Interviewer: The target is a lipocalin from Rhipicephalinae ticks: MRLHHLFFNCLCLSIAQSVKNSTRTVENSVVRHGWKFLARDKQFLMLKRTYNVSGGLNNSVCVMIPISPSIDKKQHTLNATFTYRNLSSTHKMYYSEKTRDNASYWPIARFTMKFYALKLKRITISGKRRLDFVNSTTLTSDYGYALSPPFWRFMYCNSRCAVVEVLHLRSRTADAGKKRSPRRRQCELWISVGVGKTLARHEFYTETKERICKAFFNRWCDTRNVQTVYDVDMCNREILIPDS

The starting minibinder is: DDDDDDDDDDFGFGMNKEYDKVADEAYDIAYSKVKKIRKKLGGKMSDQEFWQLAFDLLRKLAEADDEEVKKLLK

Predicted structure:
Amino acid sequence: MRLHHLFFNCLCLSIAQSVKNSTRTVENSVVRHGWKFLARDKQFLMLKRTYNVSGGLNNSVCVMIPISPSIDKKQHTLNATFTYRNLSSTHKMYYSEKTRDNASYWPIARFTMKFYALKLKRITISGKRRLDFVNSTTLTSDYGYALSPPFWRFMYCNSRCAVVEVLHLRSRTADAGKKRSPRRRQCELWISVGVGKTLARHEFYTETKERICKAFFNRWCDTRNVQTVYDVDMCNREILIPDS
Amino acid sequence: DDDDDDDDDDFGFGMNKEYDKVADEAYDIAYSKVKKIRKKLGGKMSDQEFWQLAFDLLRKLAEADDEEVKKLLK
Repeated sequence: MRLHHLFFNCLCLSIAQSVKNSTRTVENSVVRHGWKFLARDKQFLMLKRTYNVSGGLNNSVCVMIPISPSIDKKQHTLNATFTYRNLSSTHKMYYSEKTRDNASYWPIARFTMKFYALKLKRITISGKRRLDFVNSTTLTSDYGYALSPPFWRFMYCNSRCAVVEVLHLRSRTADAGKKRSPRRRQCELWISVGVGKTLARHEFYTETKERICKAFFNRWCDTRNVQTVYDVDMCNREILIPDS
Repeated sequence: DDDDDDDDDDFGFGMNKEYDKVADEAYDIAYSKVKKIRKKLGGKMSDQEFWQLAFDLLRKLAEADDEEVKKLLK
């Protein structure tokens, strides 16, 4: 047990230390955190989450940002369109004449996402602030859209993928009968892809950058009930995205 | 060719253990306080109002000195 824990800690520290050995300053890191991941001309797909959104509600799979976010570099805000597929829905209220697939319903919501760096008085952070916290305001939301606005903390990201904690899902349950209230982060694993491209089933986890994200996801997140929400056959669909 | 991303992996600074620990503690306090407020209001706080208030308090707690923290927690 102690050897295994030490081994995993050494591995994670080694990966983090390799990234830190850059001669570039922390100033560049603030610009290059969660903001750098999302503020690009890309689409984004959720591969995994650690929580069950449909724990009394219907399925929500294929969660994605299917078009490039609209970016304001000066304010560190972006407008992002989120959608997901509800596989169980023959939902009359959302039927559209433009939607021919009665087995599919793709609710849409749009958010303004503002990126923040916290300045912590009790810590001397050499140099720079990291834009790794996201607060969101709903711009529009389809009736019946069931996913929460993104309230995120970026745990790790690189040019290919990101691990985010979903802040409003943090469990603070001090349950009677539990030995300790364990720190349980509810997370999502996101991947960036080129506009118009799809992720093939076997391509994820073949690159070093993707394996690093998987390692952080498995180490820092509550992986007791992981859901895989992306599948190329299930998620490869024309999505009707209305103009704003 | 939009896939030609900068391979700079400075993003790994999310592994700053001391920063992450203080930020986690500040959020835990903020979340607990807002949860109590929501309960006191009979659960009439929407999820969006909850998250906005929790985030605002997180920022205040993370950026406050010890005296300001005591006032915020009263």

Designer: All structures and outcomes here are model predictions, so experiments might show different binding effects.

Interviewer: R59L would impair predicted recognition of the target. True?

Designer: Not true; it improves, and this variant becomes the parent sequence. In the binder's second helix, arginine lies against the target's Y116 and L118. Leucine keeps Y116, while the binder resettles to bring its Y19 against L118. This greasy patch probably prefers an uncharged side chain.

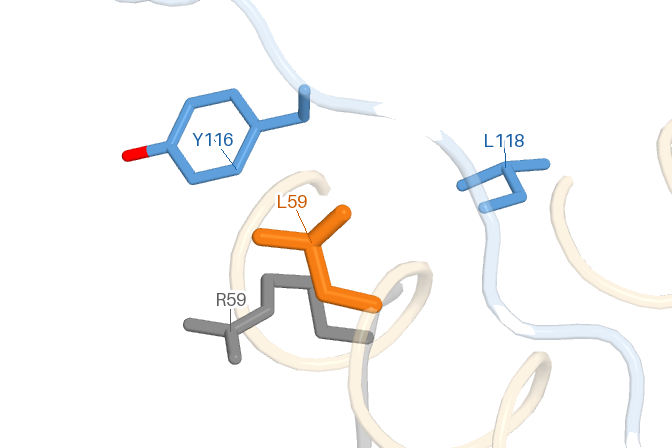
R59L beside Y116 and L118, with the old side chain gray, the new one orange and target residues blue. Throughout, dashed lines are the polar contacts of just the one model drawn; the text counts only contacts that most of the models share.

Interviewer: Would ordering Y19F+E25I+K70Q give me a better binder?

Designer: No, a worse one is predicted. Phenylalanine at 19, in the first helix, still meets the target's L118, L120 and I125, but lacks the hydroxyl that bonds to D132. That may matter, though the other mutations, both without lasting target contact, could contribute.

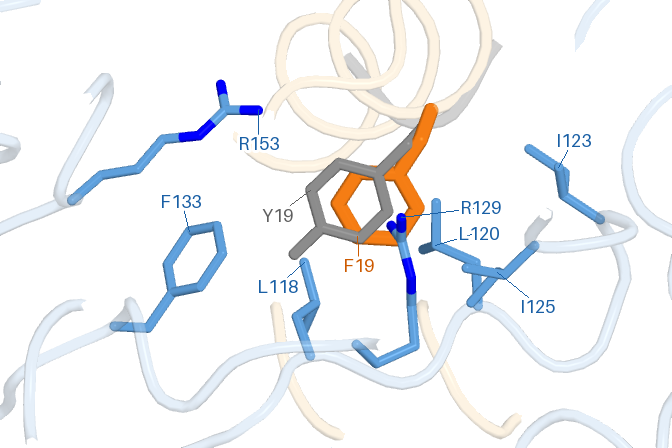
Y19F with target residues including L118, L120 and I125.

Interviewer: Tighter or looser predicted binding after K70G?

Designer: Neither, really. Neither side chain at this third-helix position engages the target consistently. The parent sequence stays.

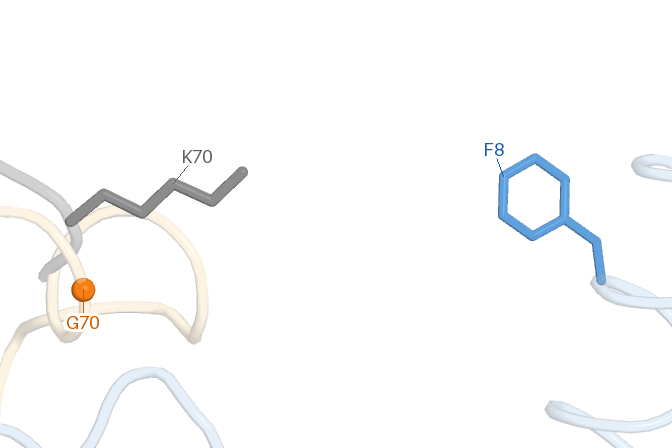
K70G with the target's F8.

Interviewer: Q48L+E63L+K74F would impair predicted recognition. True?

Designer: True, and severely. In the parent sequence, Q48 rests on the target's P149, E63 lies along K119 with a backbone hydrogen bond, and K74 is free. The variant has no reliable placement on the target, so I cannot single out a cause.

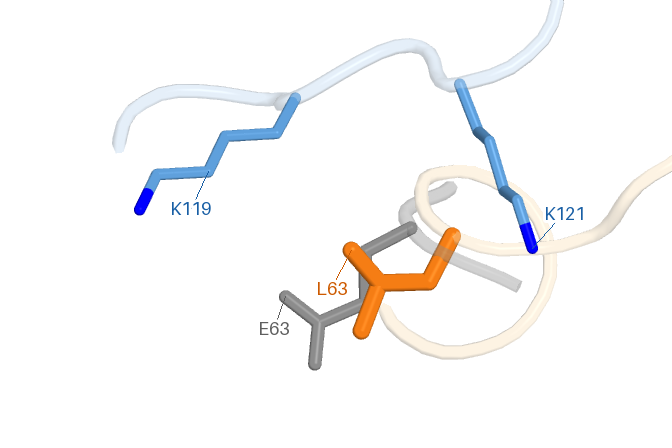
E63L with the target's K119 and K121.

Interviewer: Should I expect a better binder from D7Q+Y19H+K74Q?

Designer: No, a worse one. Histidine at 19 retains the target's L120 and I125 but loses L118 and the bond to D132. The smaller, more polar ring may cover this patch poorly, although it comes with two other mutations, both out of steady contact.

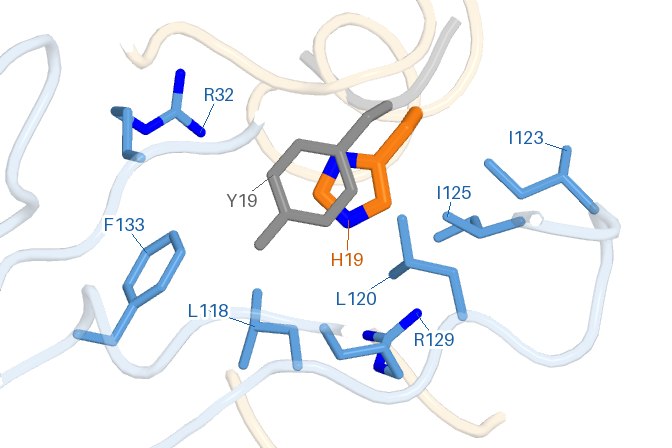
Y19H with target residues including L118, L120 and I125.

Interviewer: Tighter or looser in the model after F11M+D20E?

Designer: Looser. The binder's loop residue F11 leans on the target's V31 and R32, whereas methionine finds no stable partner. In the first helix, D20 forms salt bridges with the target's R32 and R153; glutamate keeps only R153.

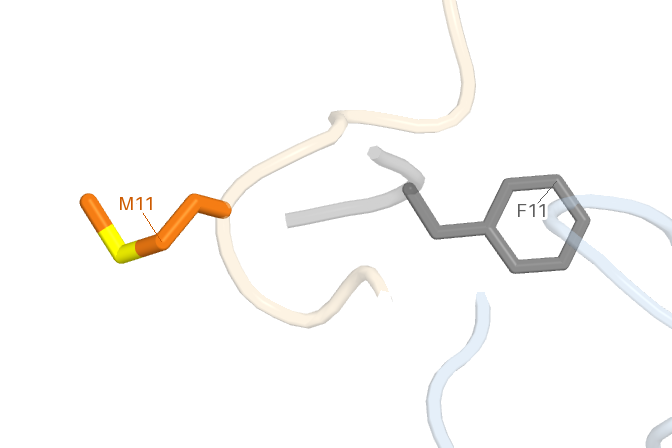
F11M, with the old binder overlaid on the new pose and no target residue close enough to draw.

Interviewer: D20E alone would impair predicted recognition. True?

Designer: True. Glutamate keeps the target's R153, trades R32 for R130 and touches W220, while the binder's Y19 slips off L118. The charge is unchanged, so the extra length may fit this arrangement less well.

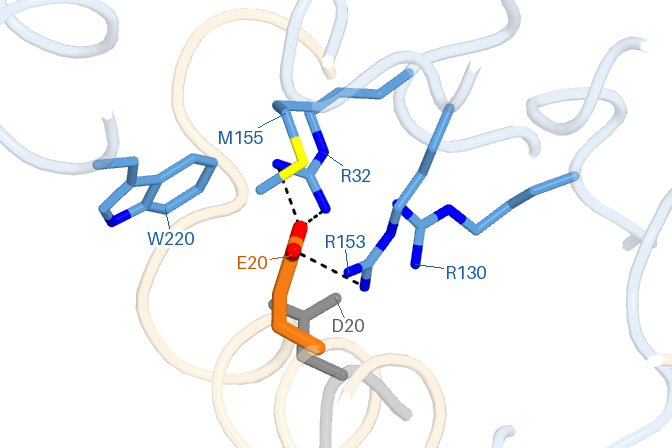
D20E with target residues including R32, R130, R153 and W220.

Interviewer: Would ordering F11Y+M15F+Y19E get me a better binder?

Designer: No, the prediction is worse. Tyrosine at 11 moves to the target's K36, F37 and C157 through S159, and phenylalanine at 15 preserves the W220 contact. But glutamate at 19 holds only L120, which the binder's V22 loses. A charge among hydrophobic residues plausibly outweighs any gain in the loop.

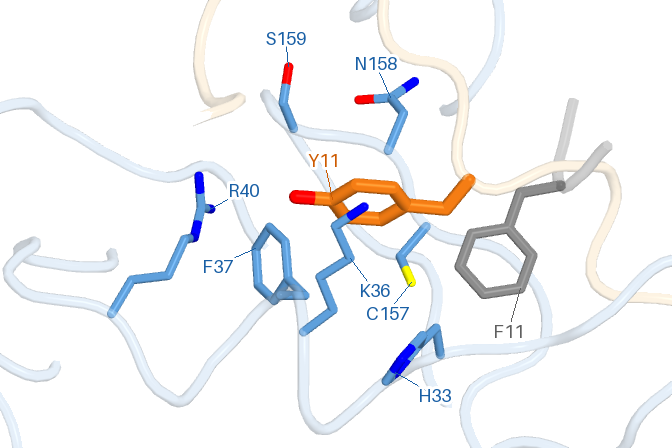
F11Y with target residues including K36, F37 and N158, the old binder overlaid on the new pose.

Interviewer: Is binding expected to be tighter or looser after D56E+L59Q+L73I?

Designer: Looser. Glutamine at 59 gives up the target's Y116 and only grazes A117 and L118, and the binder's Q52 leaves F151. Positions 56 and 73 have no regular partners before or after. This fits a hydrophobic preference at 59, without isolating it.

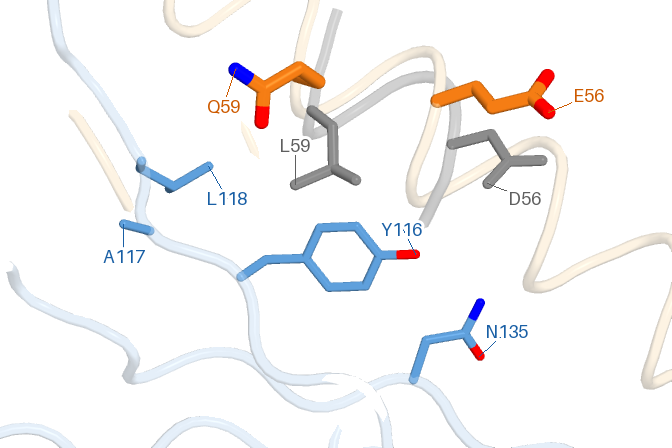
L59Q and D56E with the target's Y116, A117, L118 and N135.

Interviewer: F13Y+D24N+K35F would impair predicted recognition. True?

Designer: True. The binder's D24 pairs with the target's R153, R170 and R185; neutral asparagine manages only hydrogen bonds to R153 and R170. Phenylalanine at 35 still touches the target's D175 but forfeits the salt bridge. Tyrosine at 13 gains the target's F216, apparently too little to offset the lost charge pairs.

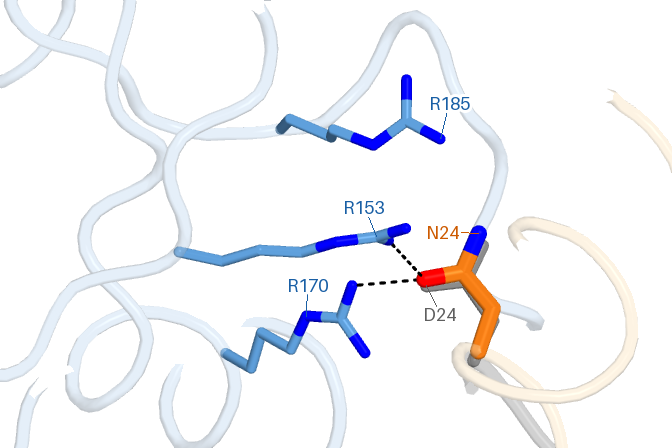
D24N with the target's R153, R170 and R185.

Interviewer: Would D7F+V22I+S32D be a better binder to order?

Designer: Yes, it is predicted to be better and becomes the parent sequence. Loop residue D7 has no steady partner, but phenylalanine nestles against the target's K36, F37 and C157 through S159. Isoleucine at 22 adds R122 to valine's L120 and I123, while position 32 stays unengaged. The added hydrophobic contact probably helps, though the credit cannot be divided.

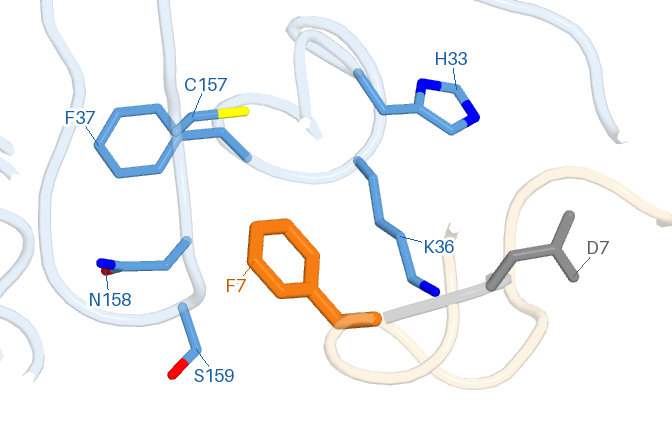
D7F with target residues including K36, F37 and N158, the old binder overlaid on the new pose.

Interviewer: Tighter or looser predicted binding after A23L+D56M?

Designer: Tighter, so both mutations carry forward. Leucine at 23 presses against the target's F133 and R153, which alanine only brushes. Methionine at 56 reaches the target's I15, A16, V19 and Y116, where aspartate had no lasting contact. Both plausibly fill unused space. The binder's Y19 loses L118 and its D132 bond, so that bond appears dispensable here.

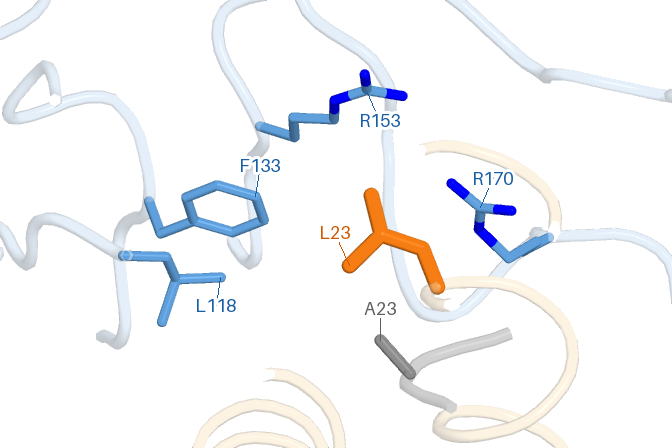
A23L with the target's L118, F133, R153 and R170.

Interviewer: F11M+I29L+A64L would impair predicted recognition. True?

Designer: Not true; it stays about steady, and the parent sequence remains. Position 11 loses the target's I212, and 29 stays off the interface. Position 64 keeps its bond to the target's R122, which uses the binder's backbone and so can survive a side-chain change.

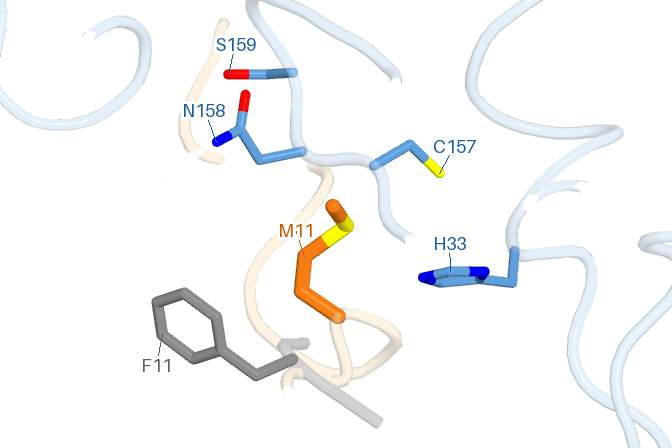
F11M with the target's H33, C157, N158 and S159, the old binder overlaid on the new pose.

Interviewer: Would ordering Q52E give me a better binder?

Designer: No, a worse one in the model. This second-helix glutamine hydrogen-bonds to the target's S136 backbone and T137. Glutamate still touches F151 but loses those bonds, probably because it cannot donate hydrogen bonds as the amide does. Salt bridges from the binder's acidic tail also disappear.

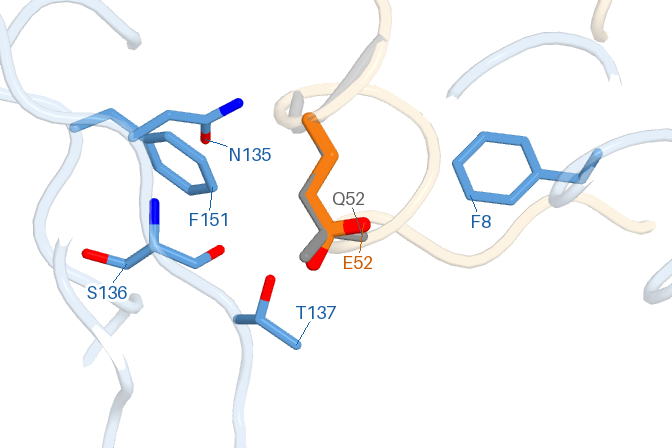
Q52E with target residues including S136, T137 and F151.

Interviewer: Tighter or looser predicted binding after D1Q+D4E+F13L?

Designer: Neither, really, so nothing is kept. Position 1 loses its salt bridge to the target's K42. Position 4 loses one to K209 and now touches S159 without hydrogen-bonding to it. Leucine at 13 gains contact with the target's R130. Either these changes offset each other or the tail's charge pairs matter little.

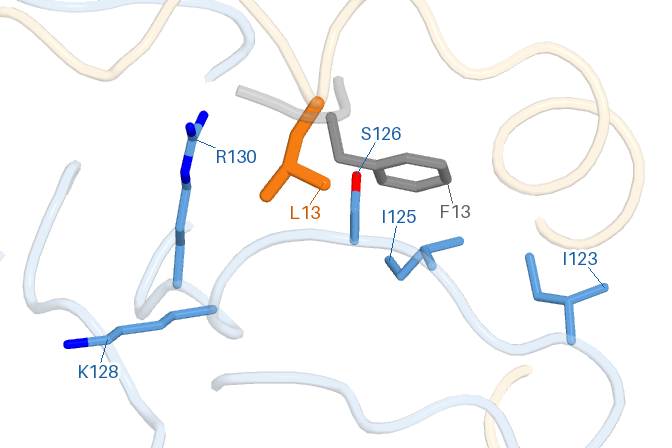
F13L with target residues including I123, I125 and R130.

Interviewer: D1M+F13L+D20E would impair predicted recognition. True?

Designer: Not true; it improves, making this the parent sequence. Methionine at 1 drops the salt bridge to the target's K42, the previously unengaged position 13 skims I212, F216 and W220, and glutamate at 20 retains R153 and R185. The binder repositions, but these contacts don't explain the gain. D20E alone hurt an earlier parent sequence, so context seems to matter.

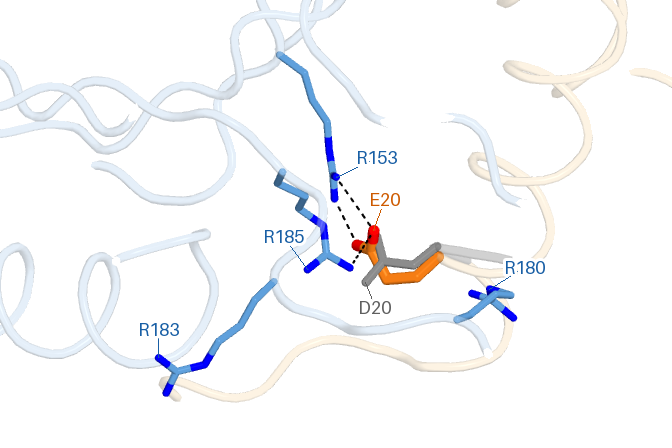
D20E with the target's R153, R180, R183 and R185.

Interviewer: Should I expect a better binder if I order M15K+N16E+A64M?

Designer: No, a worse one. The binder's M15 sits against the target's M155, F216 and W220; lysine abandons them and only skirts I123 and T124. Position 16 swaps a faint contact with the target's I123 for one with W220, and 64 keeps its backbone bond. Losing the hydrophobic fit at 15 is the likeliest cause.

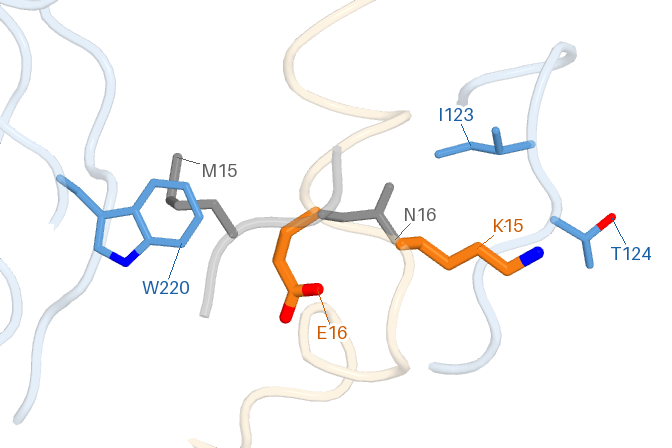
M15K and N16E with the target's I123, T124 and W220, the old binder overlaid on the new pose.

Interviewer: Tighter or looser in the model after D6S+G12A+A64V?

Designer: Looser. Positions 6 and 64 lose their backbone bonds to the target's K36 and R122, and the binder's L61 also lets go of R122. Alanine at 12 adds only a glancing contact with the target's F216. Branched valine may constrain a backbone that tolerates leucine, but any of these mutations could be responsible.

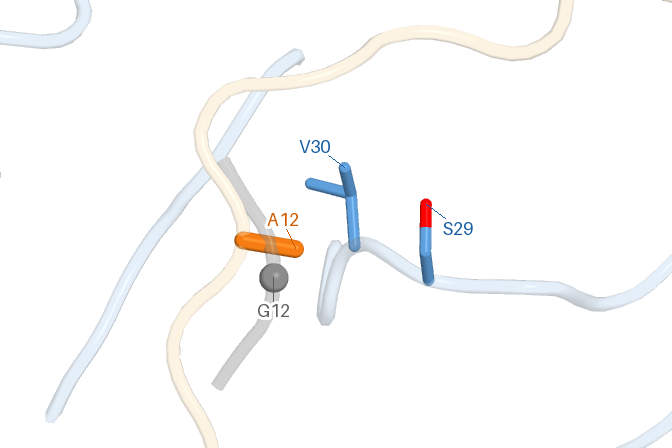
G12A with the target's S29 and V30.

Interviewer: Which design comes out best overall?

Designer: The one carrying D1M+D7F+F13L+D20E+V22I+A23L+S32D+D56M+R59L, predicted to bind far better than the start, with a confidently modelled interface: MDDDDDFDDDFGLGMNKEYEKILDEAYDIAYDKVKKIRKKLGGKMSDQEFWQLAFMLLLKLAEADDEEVKKLLK

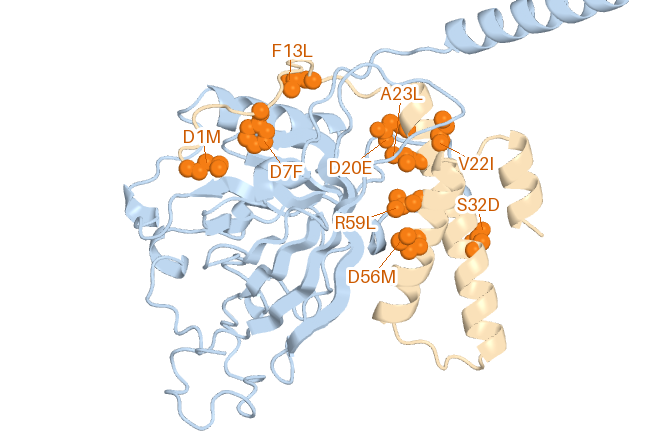
The final complex, with the target pale blue, the binder pale orange and side chains that differ from the start as orange spheres.

Interviewer: What does this target want from a binder?

Designer: The predictions favor hydrophobic side chains at binder positions 23, 55, 56 and 59, around the target's Y116, L118 and F133, and W51 against its F151 and H168. They favor tyrosine at 19 and isoleucine at 22 along the target's L118 to I125 loop, phenylalanine at 7 by its K36 and F37, and methionine at 15 by its F216 and W220.

On the polar side, they favor acids at binder positions 20 and 24 facing the target's arginines, glutamine at 52 for its S136 and T137, and intact backbone bonds to its R122. They disfavor charged or polar replacements at 15, 19 and 59, neutralizing 24, and an acid at 52. Most of these preferences come from combined mutations, so those at 52 and 59, each changed alone, have the most direct support.